User: Which surface of this DUF507 domain-containing protein does my 71-residue minibinder cover?

Target: MRPVVNGTGKRIEFLARAIVNRLEDRGLVEFRDAEAGIIVVAKALGENFAAVEAIEQEARQRLSDRATDHQIEEEMRRIASEKNFIL

Starting binder: SNLGDPVRPKKSAKEIVRDARRALIELLTGKGETEEEREFGRDLAKEGPAAKRWIRAMARAVTRVVRAFLN

Predicted structure:
């Protein structure tokens, strides 16, 4: 069993780098320290992903082991509403 | 602010949000500009329904992403 964080972390870092590089390349933003910018973007993406994962885990805990993806998604929307989190 | 002077916006916040969202969607859906970026999207798509939820969650984070480095 592999931790989800390992694979997810590399994906988030890749996204963060790609976003920062594109914004610089297109002249939209100038980063004095691009690595610091990548860290900030990766943190924002990681926090959003972790929050969504937490909501999904809570939904699965509330529902039966046989719940459909649709039922899980519905419960996630209810939990997100309770927390004022926009999915 | 979280980024202070290390980040200088060169365009309006609206333009930056629009382009950051486009970039994120392109990367997540396999429409990246480089082969490495396109491979990233293809690898993500192999996860099926989990990929769809991941893509939706990340696409919805765009405002938080922009706020993190503009503020």
């Amino acid at each position: 069993m592999r931790p989800v964080v390992n694979g997810t972390g590399k994906r988030i870092e890749f996204l963060a780098r790609a976003i920062v590089n594109r914004l610089e390349d297109r002249g939209l933003v100038e980063f004095r320290d691009a690595e610091a910018g990548i860290i900030v973007v990766a943190k924002a993406l990681g926090e959003n992903f972790a929050a969504v994962e937490a909501i999904e885990q809570e939904a699965r805990q509330r529902l039966s082991d046989r719940a459909t993806d649709h039922q899980i998604e519905e419960e996630m929307r209810r939990i997100a509403s309770e927390k004022n989190f926009i999915l | 602010s979280n980024l202070g002077d290390p980040v200088r916006p060169k365009k309006s916040a609206k333009e930056i949000v629009r382009d950051a969202r486009r970039a994120l969607i392109e990367l997540l859906t396999g429409k990246g500009e480089t082969e490495e970026e396109r491979e990233f999207g293809r690898d993500l798509a192999k996860e099926g329904p989990a990929a769809k939820r991941w893509i939706r969650a990340m696409a919805r984070a765009v405002t938080r992403v922009v706020r993190a480095f503009l503020n």

Model: It covers a hydrophobic helical face around target Leu15, Leu45 and Phe49, bordered by Arg11, Arg22 and Arg26 and by acidic Glu56 and Glu73. It also pairs with the target backbone from Leu28 to Arg32. All structures and binding effects here are computed, not measured. Each variant is compared with the reference, the best design so far.

User: Which binds more tightly, the E33D+E37K variant or the starting reference?

Model: The reference, by prediction. Binder Glu33, in a loop, forms salt bridges with target Arg22 and Arg26, and Glu37 in helix 3 also pairs with Arg22. The shorter Asp33 makes no stable contact, while Lys37 keeps only the packing on target Phe14. Lost charge pairing probably matters, though the two changes cannot be separated.

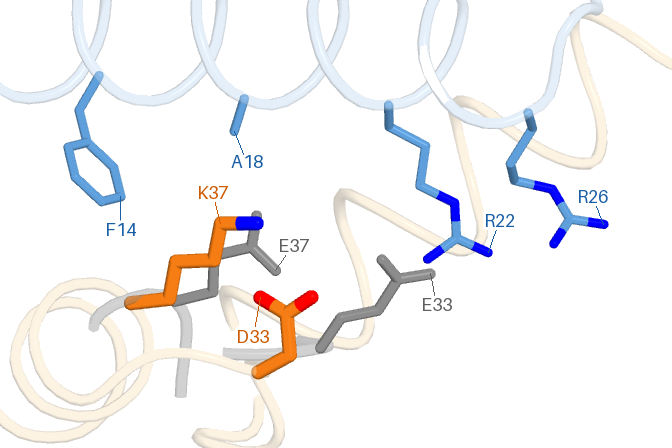
E33D+E37K near target Phe14, Arg22 and Arg26, with old side chains gray, new ones orange and target residues blue. Dashes in these pictures mark polar contacts in a single prediction; the text counts only contacts that most of the models share.

User: How does A57R alter recognition of the target?

Model: Predicted recognition worsens. Binder Ala57, in helix 4, touches target Val52 and makes a backbone hydrogen bond to Asn48. Arginine loses that bond and pairs with target Glu56, but binder Arg53 gives up the same partner, so the new bridge may merely replace an old one.

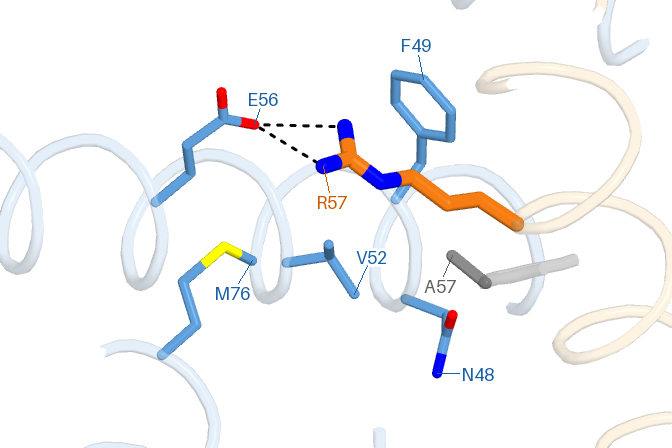
A57R beside target Asn48, Val52 and Glu56.

User: Is binding lower or higher after E47I+P49A?

Model: Much lower, in the prediction. Binder Glu47, in helix 3, pairs with target Arg11, while Pro49 in helix 4 grazes target Asp69. The variant cannot be placed reliably, so its contacts are unknown. Losing the charge or the proline's backbone constraint could contribute.

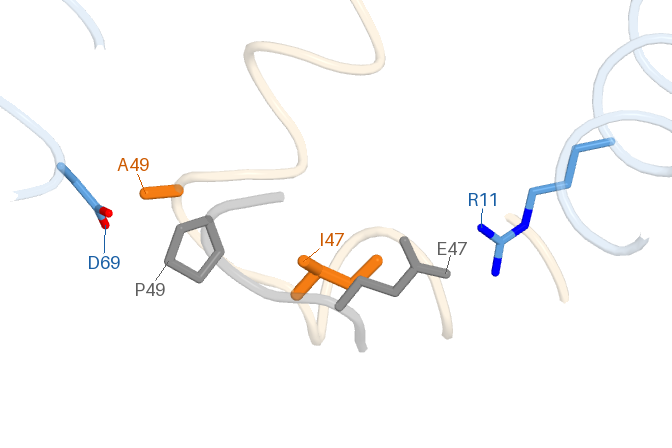
E47I+P49A laid onto the reference pose, near target Arg11 and Asp69.

User: Explain what L24V+E33Q does to binding.

Model: It is predicted to impair binding. In binder helix 2, Val24 touches target Ile19 where leucine touches Leu15. Neutral Gln33 hydrogen-bonds to target Arg22 but cannot keep the salt bridges to Arg22 and Arg26, a plausible cost that this pair does not isolate.

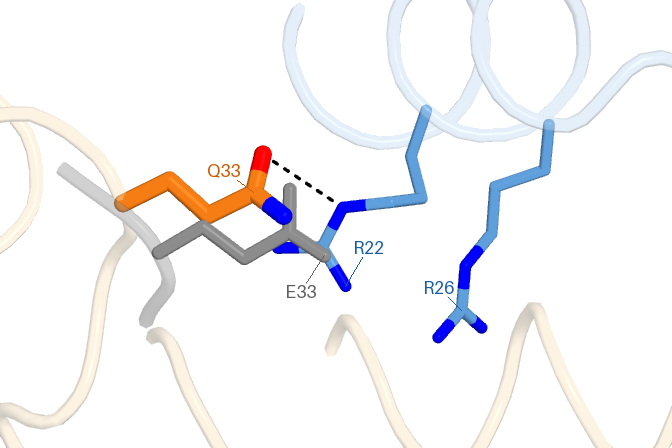
E33Q beside target Arg22 and Arg26.

User: Is binding lost with K10Y?

Model: Yes, predicted binding declines. Binder Lys10, in a loop, lies along target Gly27 to Glu30, bonding to the Leu28 backbone and pairing with Glu30. Tyrosine holds none of this, and binder Pro6 and Val7 lose contacts too, suggesting that the lysine anchors the segment.

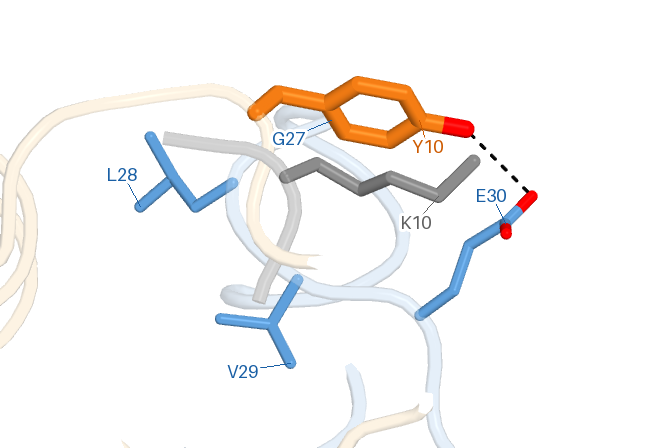
K10Y along target Gly27, Leu28, Val29 and Glu30.

User: Compare K11T with the reference: which binds more tightly?

Model: Neither; their predictions look equivalent. In the same binder loop, threonine loses lysine's backbone hydrogen bond to target Leu28 but still rests against that residue, which apparently suffices.

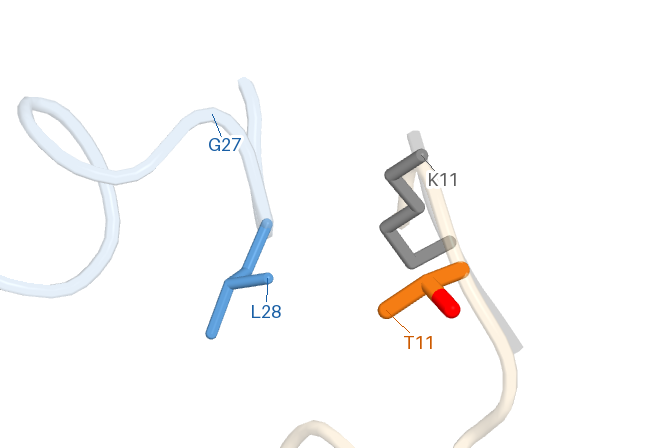
K11T beside target Gly27 and Leu28.

User: How does A68I affect recognition?

Model: Modelled recognition is unchanged. Binder Ala68, late in helix 4, only skims target Val40 and Ala44. Isoleucine reaches Val40 properly, but the added hydrophobic contact brings no evident benefit.

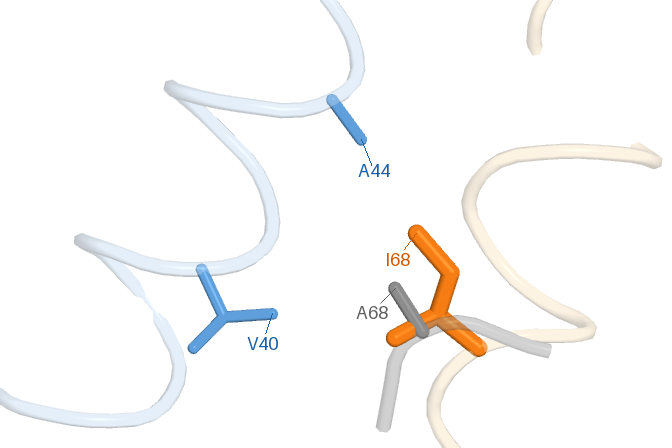
A68I near target Val40 and Ala44.

User: Does L24A make binding lower or higher?

Model: Higher, by prediction, and this variant becomes the reference. Binder Leu24 presses against target Leu15, whereas alanine hardly reaches Leu15 or Ile19. Elsewhere, binder Ile16, Val62 and Arg64 gain contacts with target Leu28, Leu45 and Ile86 respectively, while binder Phe40 and Trp54 leave Leu15. The small side chain may let the helices settle differently.

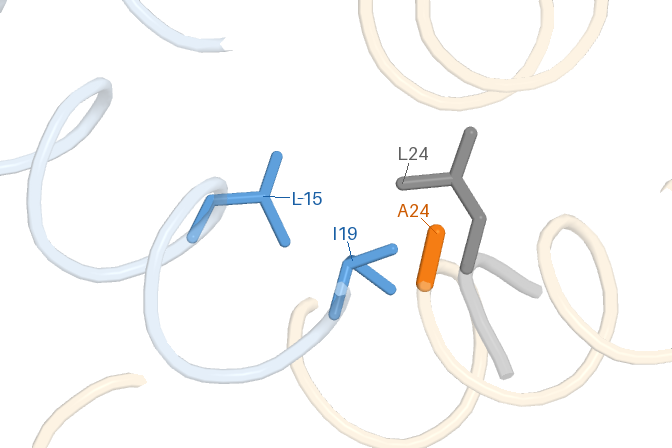
L24A facing target Leu15 and Ile19.

User: What does F40E+E47Q do to binding?

Model: It impairs computed binding. In binder helix 3, Glu40 keeps phenylalanine's contacts with target Arg11 and Phe14 and adds a salt bridge to Arg11, as does binder Asp43. Gln47 loses its own bridge to that arginine. The new pairings may not make up for the missing ring or the charge at 47.

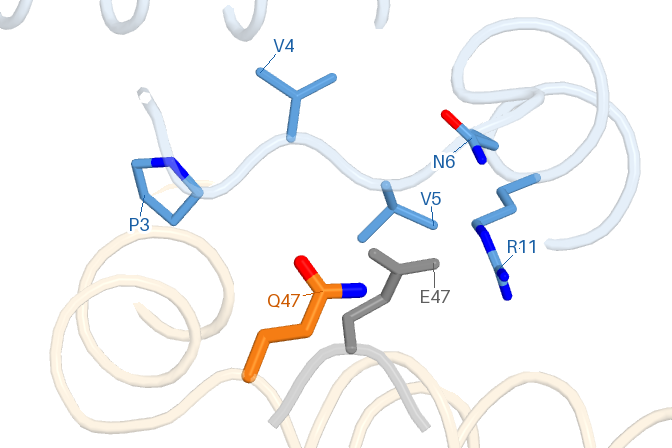
E47Q near target Val5, Asn6 and Arg11.

User: Is any binding lost with R64M?

Model: No, it is predicted to be preserved. Binder Arg64, in helix 4, hydrogen-bonds to the backbone of target Ile86. Methionine instead lies against Ile86, seemingly an even trade of polar for nonpolar contact.

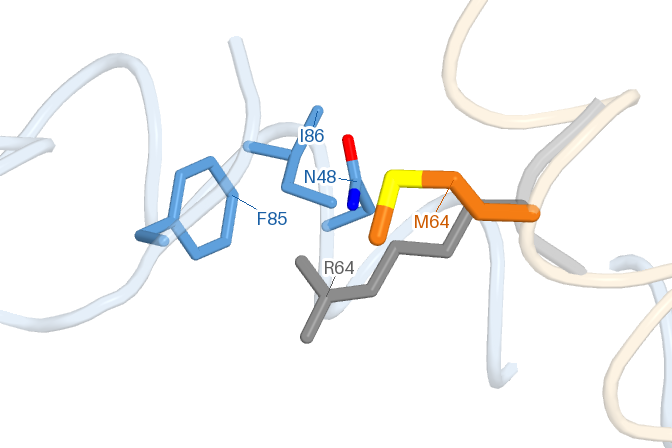
R64M beside target Asn48, Phe85 and Ile86.

User: Which binds more tightly, R64K or the reference?

Model: The R64K variant, as modelled, so this change joins L24A in the reference. Binder Lys64 both bonds to the target Ile86 backbone and packs against that residue. It appears to combine what arginine and methionine offer separately.

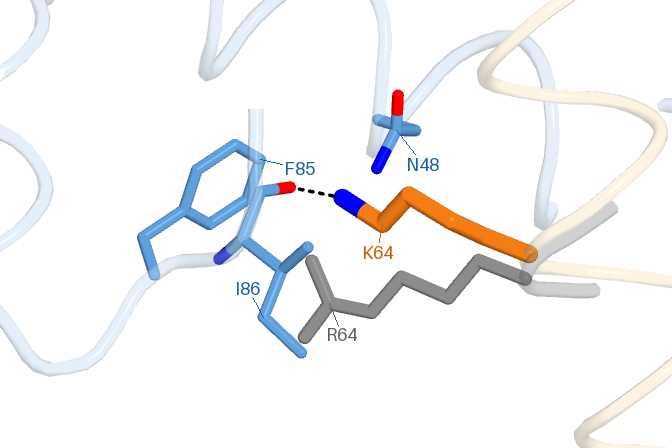
R64K beside target Asn48, Phe85 and Ile86.

User: How does E37Y alter recognition?

Model: Predicted recognition worsens sharply. Binder Tyr37 keeps the contact with target Phe14 and adds Ala18, but loses the salt bridge to Arg22. Binder Leu27 also comes away from target Ala18 and Ile19. The ring probably crowds that packing besides removing a useful charge.

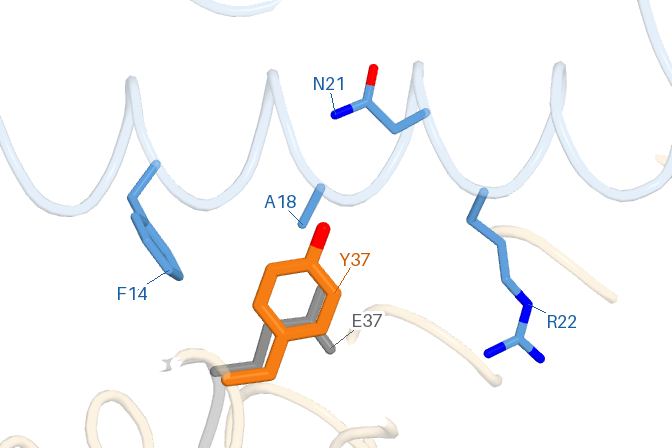
E37Y near target Phe14, Ala18 and Arg22.

User: Is binding lower or higher after L27I+M58L?

Model: Lower, in the computation. Binder Leu27, in helix 2, touches target Leu15, Ala18, Ile19 and Arg22, and Met58 in helix 4 touches target Ile12, Leu15, Leu45 and Phe49. Each replacement keeps only Leu15. Both remain hydrophobic, so shape is the likely problem.

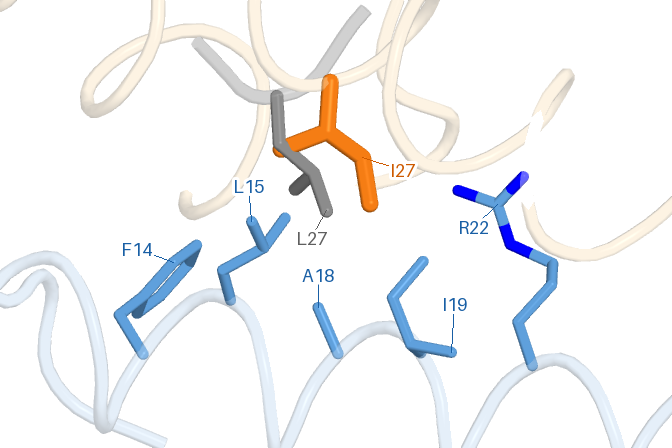
L27I among target Leu15, Ala18, Ile19 and Arg22.

User: Explain the effect of E47T on binding.

Model: It is expected to impair binding. Binder Glu47 rests on target Val5 and Asn6 and pairs with Arg11, whereas short, neutral threonine only brushes Arg11. This suggests a need for reach and negative charge, consistent with both earlier variants at this position.

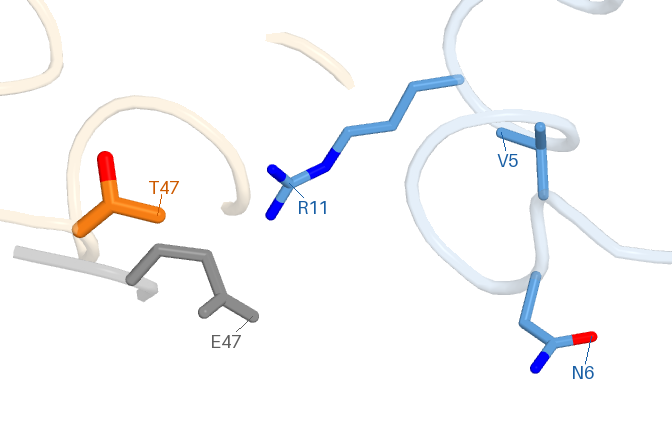
E47T near target Val5, Asn6 and Arg11.

User: Is binding lost with M58L alone?

Model: Yes, predicted binding falls steeply. Of binder Met58's hydrophobic partners, leucine retains only target Phe49. A flexible, unbranched chain probably fits this hollow better. The contacts do not explain why the loss is milder alongside L27I.

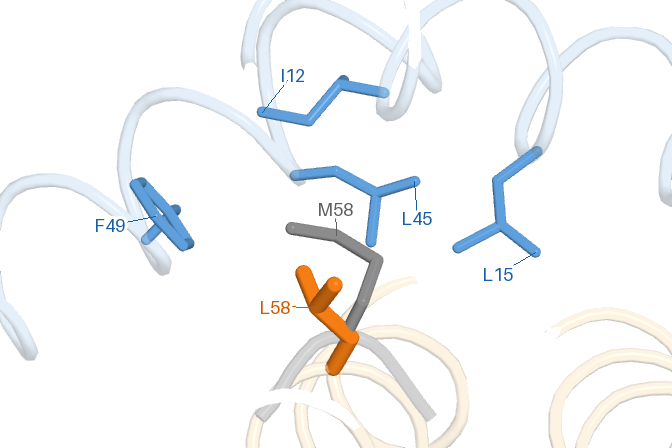
M58L among target Ile12, Leu15, Leu45 and Phe49.

User: How does P6W+A57R alter recognition?

Model: Predicted recognition improves, and both changes enter the reference. In binder helix 1, Trp6 keeps proline's backbone bond to target Arg32 and adds packing on Phe31, Gly37 and Val40. Binder Arg57 trades alanine's contact with target Phe49 for Val52 and Met76, and bridges to Glu56 and Glu73. A57R alone fares worse in the starting design, but the background differs here, so neither change can take sole credit.

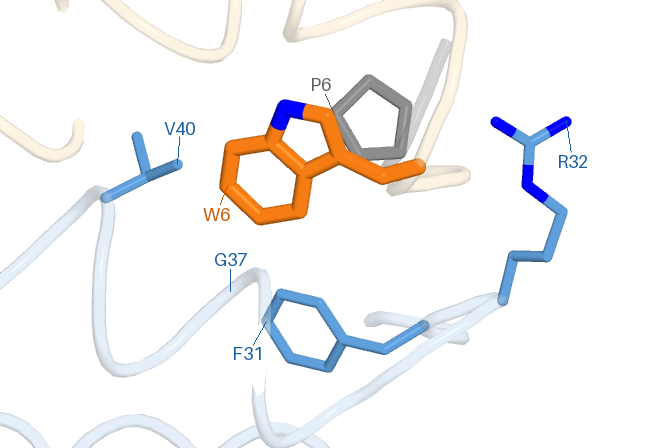
P6W beside target Phe31, Arg32, Gly37 and Val40.

User: After D5V+W6P, is binding lower or higher?

Model: Neither; the prediction is essentially the same. Restoring binder Pro6 removes the tryptophan's packing. However, binder Val5, replacing an aspartate that scarcely meets target Arg32, takes over target Phe31, Gly37 and Val40. Either position seems able to cover this patch. The reference keeps Trp6.

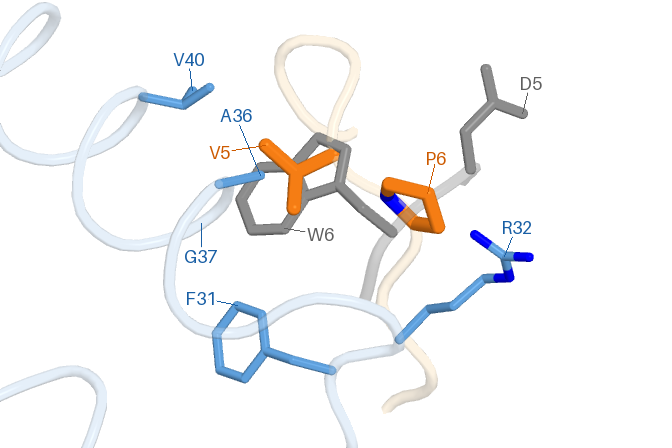
D5V+W6P near target Phe31, Arg32, Gly37 and Val40.

User: What does V7M do to binding?

Model: It leaves predicted binding unchanged. In the binder's short strand, valine and methionine both lie against target Val29 and Phe31, and the longer chain finds no new partner.

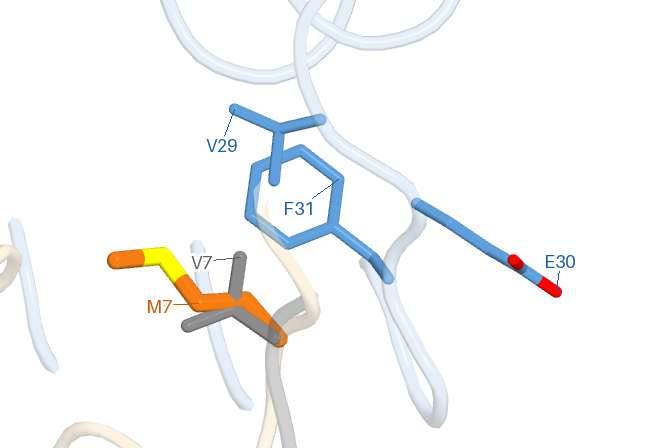
V7M beside target Val29, Glu30 and Phe31.

User: Which design is best overall?

Model: The one carrying P6W+L24A+A57R+R64K, which has a confidently modelled interface and is predicted to bind far better than the start.

Its sequence: SNLGDWVRPKKSAKEIVRDARRAAIELLTGKGETEEEREFGRDLAKEGPAAKRWIRRMARAVTKVVRAFLN

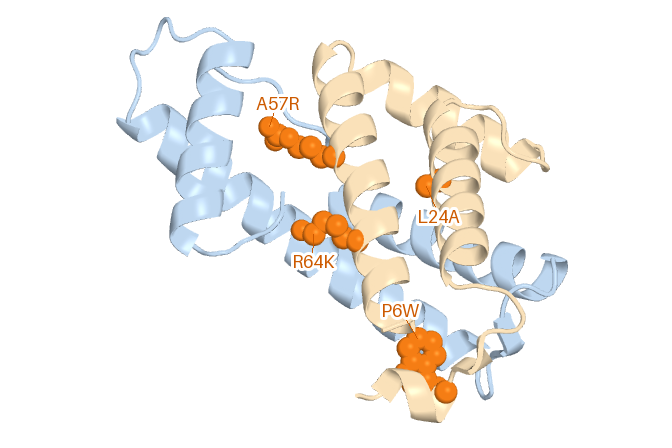
The final complex, with the target pale blue, the binder pale orange and the side chains of P6W+L24A+A57R+R64K as orange spheres.

User: What does this target want from a binder?

Model: The predictions favor closely fitted hydrophobic side chains over the face around target Leu15: flexible methionine at binder position 58, small alanine at 24 and, less certainly, leucine at 27. Around these, they favor binder glutamates at 33 and 37 for the target's Arg22 and Arg26 patch, and at 47 for target Arg11. Lysine suits binder position 10, against target Glu30, and position 64, against target Ile86.

A hydrophobic residue at binder position 5 or 6, covering target Phe31 and Val40, is favored in combination with binder Arg57 facing the acidic patch. Binder positions 7, 11 and 68 tolerate the changes tried. The predictions argue against neutralising or reversing those glutamates, putting tyrosine at 10 or 37, and treating leucine as a stand-in for methionine at 58.